Interviewer: How does an antibody grip a helical surface crowded with aspartates and glutamates, with a few isoleucines among them? The target is the flagellar protein FliT from Salinisphaera, and the binder is an antibody Fv.

Target: MEISNNIIIDEYRDILARGHKMLAHAHNGDWDALVALQDEYVCHVAQLADIEKELDLDETTRVLKYELLVEICQAEDSVRGLLHARMREISEIMTQSRSRQRVSQAYEAGMSG

Starting design: VH: QVQLVQSGAEVKKPGSSVKVSCKASGGTVKLRTVSWVRQAPGQGLEWMGWIDRKLGKTNYAQKFQGRVIITADESSNTAYMELNSLKSEDTAVYYCAKSFMRPPSYSSPLAIMILYIWGQGTMVTVSS VL: DIVLTQTPLSLPVSLGDQASISCRSSQSMVDSNGNNYLHWYLQKPGQSPKLLIYKASRRASGVPDRFSGSGSGTDFTLKISRVEAEDLGVYFCSQLDYGLRLTFGAGTKLELK

Predicted structure:
């Protein structure tokens, strides 16, 4: 009982560690590295949810699990925030490119007169 | 506090079969993944197979393929290992172990199996 | 098939000695998160094996801190800082291969000189 509870908590700690690695990549602009870790993250979470159904977690373990889940959610929120900021940056670059094209087209049209 | 209790020692003749039971007791623990490991006198540990009740899968060591049948009964919370066509070389202590298994996935090819609760062992002696 | 090679096969010690046991795997056991899926079991005289260390370095519940595991990839070490009488027995390393087959090392017998 207690050993299986320790193993499952340790698996949640591994999920948190992976979340922190994803967050570090997001901070550093290492978007390819972040994407590479995302599939493992989702798979790991799904596997634990399935395994946990067959475990009898005691109250101490449930409390520690919820504490870890709060940290996991905080890391996920931070990653999502940085990703949204990057998506806005890309959108601004594309908008500026379109505006530059429109100005160029207008300039060419104006010179014909 | 959780224990795996195995059936008692057995003396068998060559060519016969043995079926060892492994029951989980003490608390509300249900058996899901159970591994079977044997140890001949003075020798190391030899894996025989495992069963995962939830996945409905068994896996046997090649050496025992065709001779071993591992099953689990959810209602009695008991796993079984049956070894057929016994030979004197099958004289050993047979252990069951409740295991934590996380199977591989497409993006995470490494699996894990940890044998964290072991039964007391069942001595099977094969002698004419 | 993965082969686990343990050295030494026999390790005579005096009580209070430091002990070191090696396990080498024919294949790497580290995941992308840096976790190593190599486990250690102790079988005391006349007893069933018991989980000692999982994921190379993590002590099972109730295991004294004089036990430490280390290593990565293919080379793993179990250390006992001060051997006590209850530490005597046979130590086995173990892993699950890609075919989901359990493998055990041959064992290292820790015994009094």
């Amino acid at each position: 009982m207690e050993i299986s509870n320790n193993i499952i908590i340790d698996e949640y700690r591994d999920i948190l560690a992976r979340g922190h690695k994803m967050l570090a990549h997001a901070h550093n602009g290492d978007w390819d590295a972040l994407v590479a870790l995302q599939d493992e993250y989702v798979c790991h979470v799904a596997q634990l949810a399935d395994i946990e159904k067959e475990l009898d977690l005691d109250e101490t373990t449930r409390v520690l699990k919820y504490e870890l889940l709060v940290e996991i959610c905080q890391a996920e929120d931070s990653v999502r925030g940085l990703l949204h900021a990057r998506m806005r940056e890309i959108s601004e670059i594309m908008t500026q490119s379109r505006s530059r094209q429109r100005v160029s087209q207008a300039y060419e049209a104006g010179m014909s007169g | 506090q959780v224990q795996l209790v195995q059936s008692g020692a057995e003396v068998k003749k060559p060519g016969s079969s043995v079926k060892v039971s492994c029951k989980a007791s003490g608390g509300t623990v249900k058996l899901r993944t159970v591994s079977w490991v044997r140890q001949a006198p003075g020798q190391g540990l030899e894996w025989m197979g495992w069963i995962d009740r939830k996945l409905g899968k068994t896996n046997y060591a090649q050496k025992f393929q065709g001779r071993v049948i591992i099953t689990a009964d959810e209602s009695s919370n008991t796993a079984y290992m049956e070894l057929n066509s016994l030979k004197s070389e099958d004289t050993a202590v047979y252990y069951c172990a409740k295991s934590f298994m996380r199977p591989p996935s497409y993006s995470s090819p490494l699996a894990i199996m940890i044998l964290y609760i072991w039964g007391q062992g069942t001595m099977v002696t094969v002698s004419s | 098939d993965i082969v686990l090679t343990q050295t030494p096969l026999s390790l005579p010690v005096s009580l209070g000695d430091q002990a070191s046991i090696s396990c080498r795997s024919s294949q790497s056991m580290v995941d992308s998160n840096g976790n190593n899926y190599l486990h250690w079991y102790l079988q005391k005289p006349g007893q069933s094996p018991k989980l000692l260390i999982y994921k190379a370095s993590r002590r099972a519940s109730g295991v004294p801190d004089r036990f430490s595991g280390s290593g990565s990839g293919t080379d793993f070490t179990l250390k006992i800082s001060r051997v006590e009488a209850e530490d005597l027995g046979v130590y086995f390393c173990s892993q699950l291969d890609y075919g989901l087959r359990l493998t055990f090392g041959a064992g290292t017998k820790l015994e009094l000189k």

Designer: Carboxylates need hydrogen bonds or opposite charges to repay the water they shed, while isoleucines need nonpolar cover. All structures and binding effects here are computed, not measured. Numbering runs sequentially along each chain; binder residues are marked heavy or light, and the rest are the target's.

Interviewer: With the starting design as the baseline, what do heavy V29F and light N33A do, in CDR-H1 and CDR-L1?

Designer: The pair is predicted to weaken binding, so the baseline stays. Heavy Phe29 reaches Asp56, but light Ala33 gives up the asparagine's side-chain hydrogen bonds to Lys21 and the Asp14 backbone. Those may outweigh the new packing, though neither change is isolated.

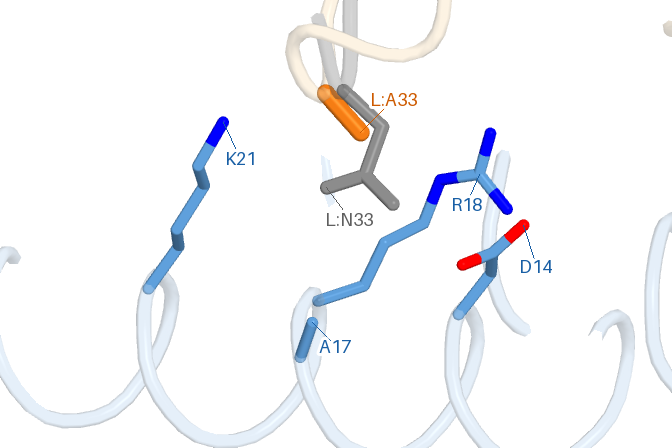
Light N33A beside Asp14, Ala17, Arg18 and Lys21, with the old side chain gray, the new one orange and the target's residues blue. Here and below, any dashes link polar atoms that lie close in one sampled model; the description keeps to bonds found in a majority of the models.

Interviewer: What about heavy F100S, in CDR-H3?

Designer: That brings a large predicted loss, with no reliable binding arrangement. Heavy Phe100 lies against Ile7, Glu11 and Ile51. A small, polar serine presumably cannot cover those isoleucines as the ring does.

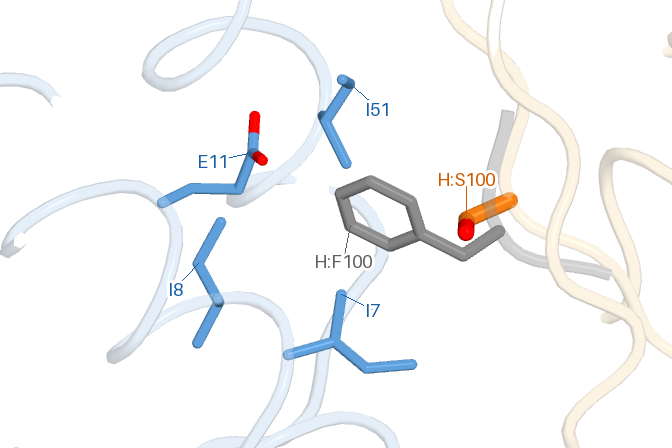
Heavy F100S laid onto the earlier design's pose, with Ile7, Ile8, Glu11 and Ile51.

Interviewer: And heavy S107D with heavy I114W, in the same loop?

Designer: This design is predicted to bind far more weakly, and its placement is uncertain. In the baseline, heavy Ser107 hydrogen-bonds to the Asp39 backbone beside Glu40, and heavy Ile114 rests on Ile7. Aspartate could be repelled, tryptophan could crowd its site, or both.

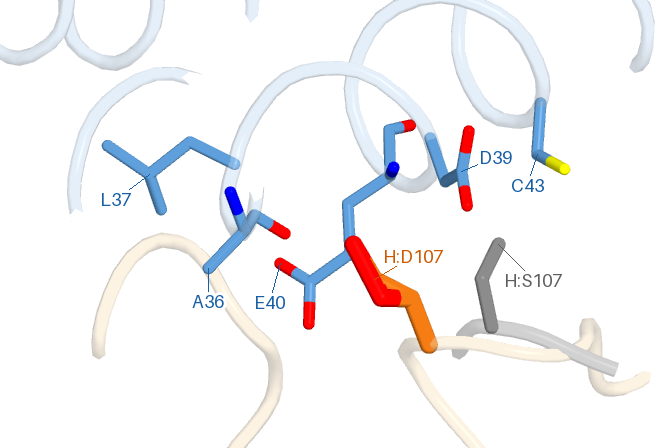
Heavy S107D laid onto the earlier design's pose, with Ala36, Leu37, Asp39, Glu40 and Cys43.

Interviewer: How does light R58D fare, in CDR-L2?

Designer: It is predicted to weaken binding sharply, leaving no dependable model of the complex. Light Arg58 lies against Asp10 and forms a salt bridge with Asp14. Reversing its charge probably turns that attraction into repulsion.

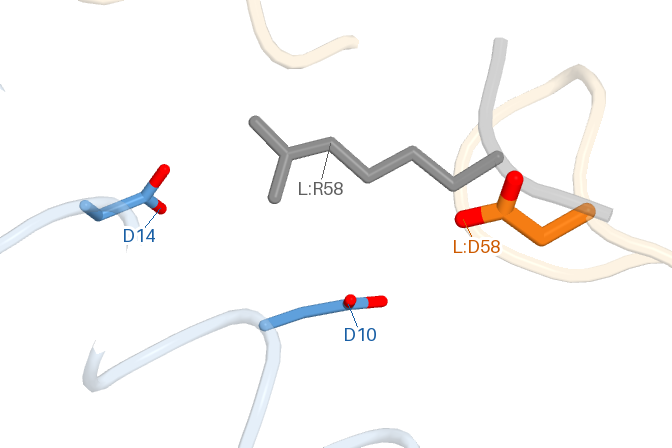
Light R58D with Asp10 and Asp14.

Interviewer: What happens with heavy S99T, near the base of CDR-H3?

Designer: It gives a predicted gain and becomes the baseline. Neither residue holds a lasting contact with the target. Elsewhere, heavy Ser108 meets Glu40 and light Ser61 bonds to the Met1 backbone, while some other packing disappears. The branched threonine may adjust the loop, but the contacts don't settle the reason.

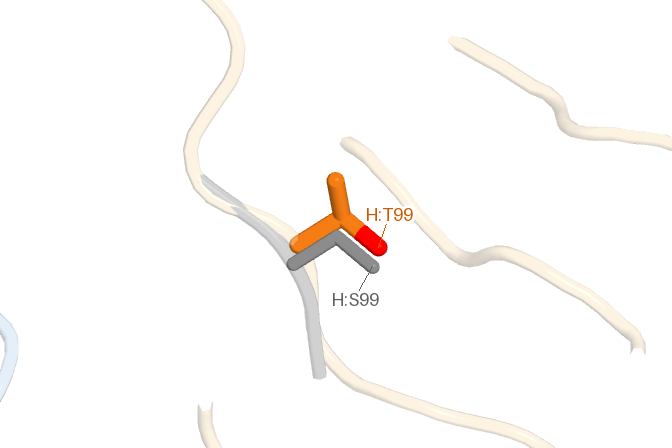
Heavy S99T, with no target residue close enough to draw.

Interviewer: And heavy R102P, further along that loop?

Designer: The predicted loss is large, and no convincing complex emerges. Heavy Arg102 forms a salt bridge with Glu11, hydrogen-bonds to His44 and lies along Gln47 and Ile51. Proline lacks both the reach and the charge, which likely explains the result.

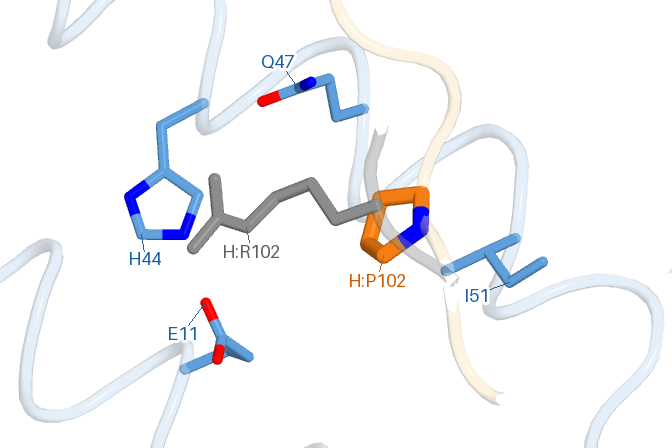
Heavy R102P with Glu11, His44, Gln47 and Ile51.

Interviewer: What does heavy S107R do?

Designer: Predicted binding is about the same, so it isn't kept. Arginine forms a salt bridge with Asp39 but surrenders the serine's hydrogen bonds to the Asp39 and Glu40 backbone. That looks like an even trade.

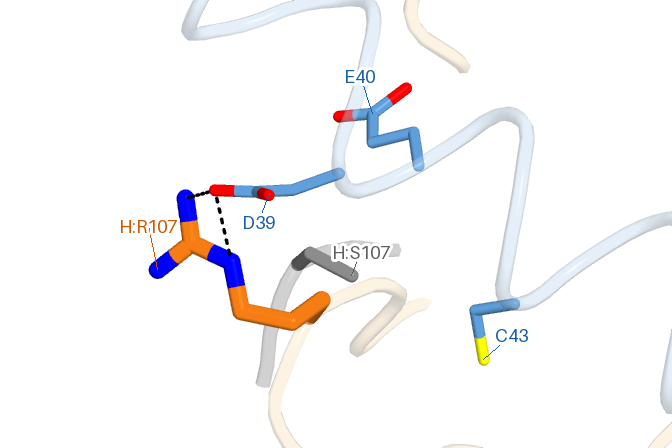
Heavy S107R with Asp39, Glu40 and Cys43.

Interviewer: How about heavy M101T, also in CDR-H3?

Designer: It is predicted to bind more weakly. Both side chains only graze Ile51, yet heavy Ser107 loses its packing and backbone hydrogen bond at Asp39. Methionine may therefore help by supporting the loop's shape.

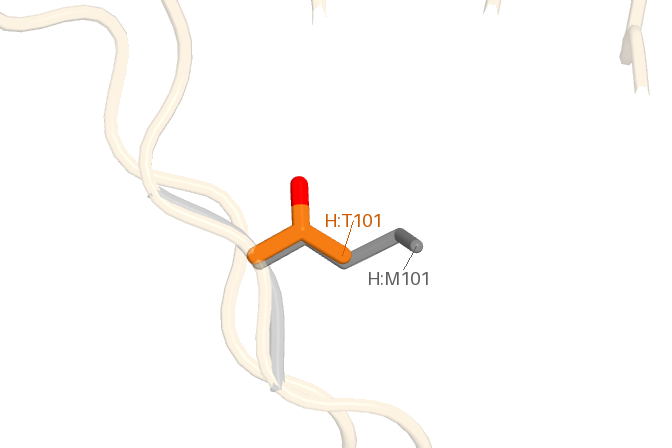
Heavy M101T, with no target residue near enough to show.

Interviewer: And light Y54R, in the framework?

Designer: There is no clear predicted gain or loss, and the baseline stands. Arginine keeps the tyrosine's packing on Ile7 and Asp10, replaces its hydrogen bond to Asp10 with a salt bridge, and reaches the Asn6 backbone. Packing lost elsewhere, on Ile3 and Glu40, may offset this.

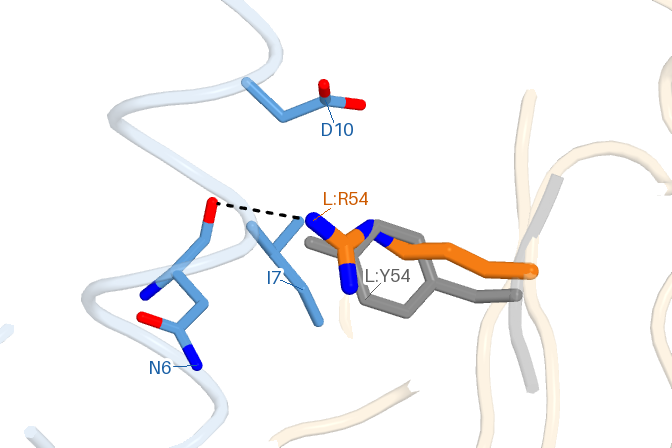
Light Y54R with Asn6, Ile7 and Asp10.

Interviewer: What comes of heavy P103K with heavy Y116E, both in CDR-H3?

Designer: Together they are predicted to strengthen binding, and both enter the baseline. Heavy Lys103 retains the proline's backbone hydrogen bond to Gln47. Heavy Glu116 keeps the tyrosine's packing on Ile3 and Ser4, adds Ile7, and hydrogen-bonds to Ser4, as heavy Lys98 now does too. An acid plausibly suits this uncharged patch, but the credit can't be divided.

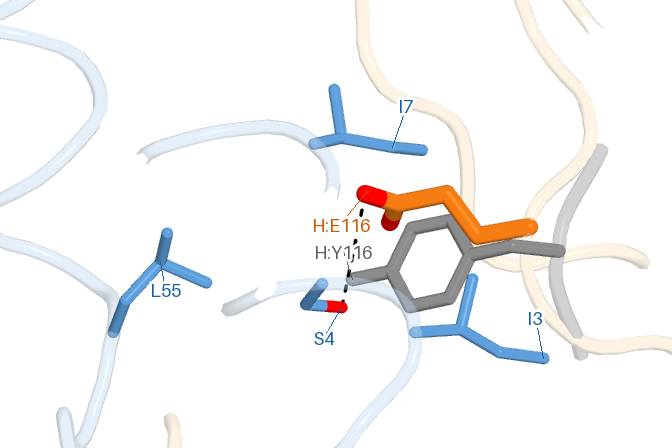
Heavy Y116E with Ile3, Ser4, Ile7 and Leu55.

Interviewer: And the neighboring change, heavy P104I?

Designer: This design is predicted to bind more tightly and takes over as the baseline. The proline makes no consistent contact, whereas isoleucine packs against Glu40. Heavy Ser105 also meets Glu40, and the heavy Tyr106 backbone bonds to Asp39. Removing proline's constraint may let the loop settle against this helix.

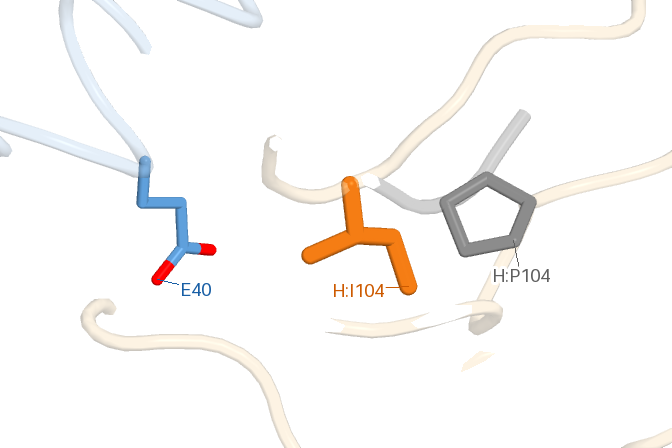
Heavy P104I with Glu40, the old binder laid onto the new pose.

Interviewer: What about heavy I114V?

Designer: It leaves predicted binding essentially unchanged and isn't adopted. The shorter valine only brushes Ile7, where isoleucine packs against it. That extra reach apparently matters little.

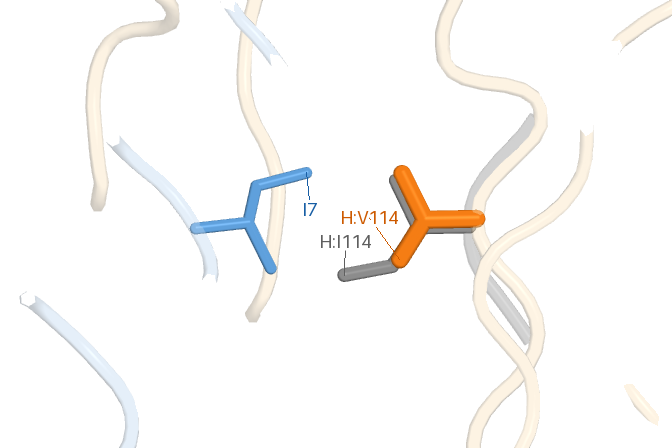
Heavy I114V with Ile7.

Interviewer: And light S32D, in CDR-L1?

Designer: It is predicted to bind about as well, so serine stays. Aspartate keeps the backbone hydrogen bonds to Lys21 and Glu40 but loses the side-chain ones to Arg18 and Glu40. New packing on Leu37 and Glu40 may balance that loss and the nearby negative charge of Glu40.

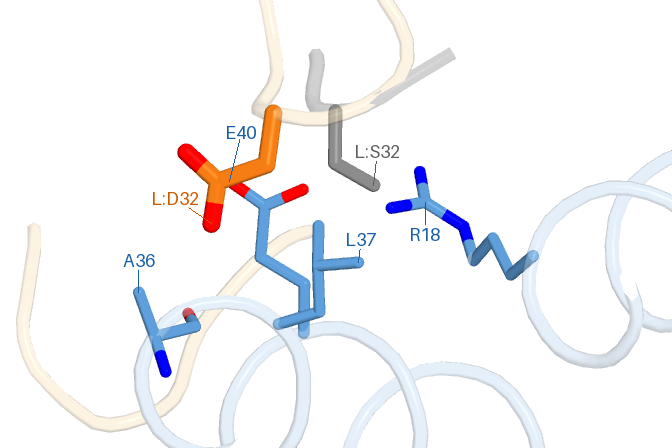
Light S32D with Arg18, Ala36, Leu37 and Glu40.

Interviewer: What do heavy K54Y, in CDR-H2, and light S32Q do together?

Designer: Predicted binding hardly moves, and neither is kept. Heavy Tyr54 trades a salt bridge with Asp50 for packing, and removes a positive charge near Lys53. Light Gln32 drops the serine's hydrogen bonds and touches Leu37. Heavy Arg32 also loses its bridge to Asp50, and light Asn33 and Asn35 their bonds to Asp14. The contacts don't fully explain why so much is tolerated.

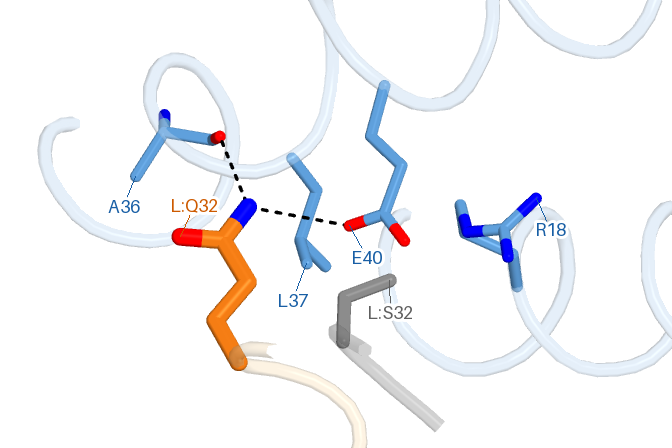
Light S32Q with Arg18, Ala36, Leu37 and Glu40.

Interviewer: How does heavy R102S fare?

Designer: It is predicted to weaken binding greatly. Serine scarcely reaches His44, Gln47 and Ile51, and the Glu11 salt bridge and His44 hydrogen bond vanish. Since proline also does badly here, the likely cause is losing arginine's long, charged side chain, beyond any backbone strain.

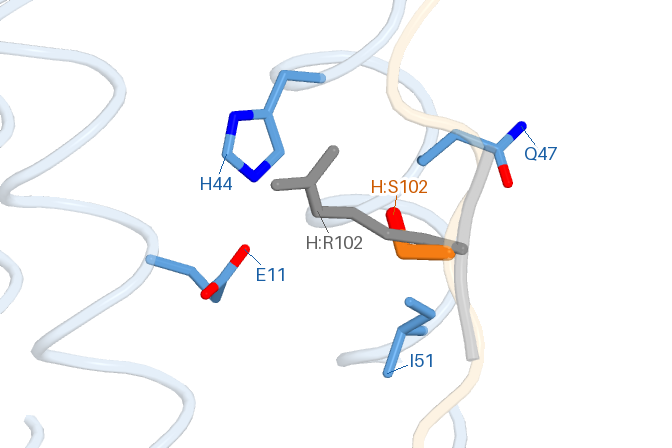
Heavy R102S with Glu11, His44, Gln47 and Ile51.

Interviewer: And heavy R32W, in CDR-H1, with heavy I114V?

Designer: The result is a predicted loss. Tryptophan still lies against Glu54 but cannot form arginine's salt bridge with Asp50, and heavy Arg53 loses its bridge to Glu54. Valine again only skims Ile7. Because I114V alone is neutral, R32W is the likelier cause, perhaps by disturbing charge pairing across this acidic patch.

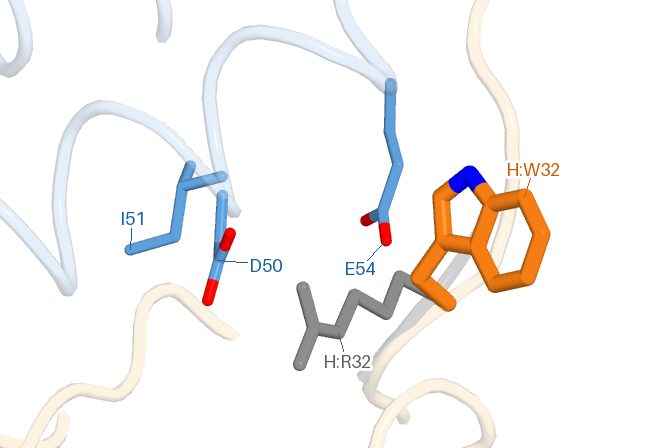
Heavy R32W with Asp50, Ile51 and Glu54.

Interviewer: What about heavy I117V, in CDR-H3, with light S61A, in CDR-L2?

Designer: They make little predicted difference, and the baseline holds. Heavy Val117 loses a faint touch on Ser4. Light Ala61 gives up the hydrogen bond to the Met1 backbone, keeps Ile3, and gains packing and a backbone hydrogen bond at Asn6, seemingly a fair exchange.

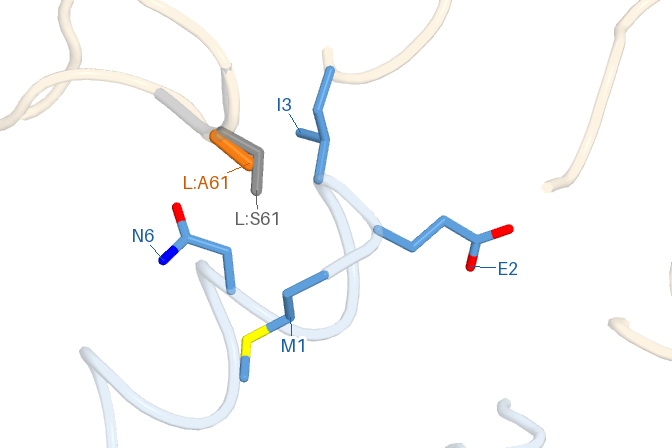
Light S61A with Met1, Glu2, Ile3 and Asn6.

Interviewer: Which design comes out best overall?

Designer: The one carrying heavy S99T, P103K, P104I and Y116E, all in CDR-H3. It is predicted to bind far more tightly than the start, with a confidently modelled interface.

Its sequence: VH: QVQLVQSGAEVKKPGSSVKVSCKASGGTVKLRTVSWVRQAPGQGLEWMGWIDRKLGKTNYAQKFQGRVIITADESSNTAYMELNSLKSEDTAVYYCAKTFMRKISYSSPLAIMILEIWGQGTMVTVSS VL: DIVLTQTPLSLPVSLGDQASISCRSSQSMVDSNGNNYLHWYLQKPGQSPKLLIYKASRRASGVPDRFSGSGSGTDFTLKISRVEAEDLGVYFCSQLDYGLRLTFGAGTKLELK

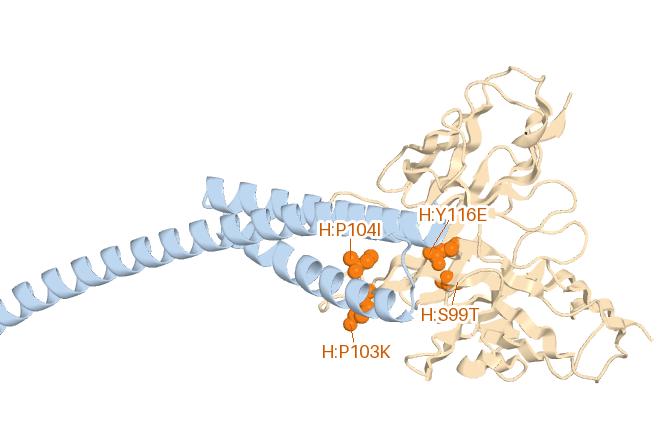
The whole final complex, target pale blue and binder pale orange, with side chains that differ from the start as orange spheres.

Interviewer: So what does this target want from a binder?

Designer: The predictions favor a large hydrophobic side chain at heavy 100, covering Ile7 and Ile51, and arginine at heavy 102, reaching Glu11 and His44. They also favor positive charge at light 58, facing Asp10 and Asp14, and probably at heavy 32, beside Asp50 and Glu54.

Around those anchors, they favor threonine at heavy 99, methionine at heavy 101, isoleucine at heavy 104 against Glu40, and the combination of heavy Lys103 by Gln47 with heavy Glu116 by Ser4. Light 32 and 54 and heavy 107 and 114 accept some substitutions, but new salt bridges alone bring no predicted gain.

What the predictions disfavor is shrinking the anchors, facing Asp10 and Asp14 with an acid, or combining aspartate at heavy 107 with tryptophan at heavy 114.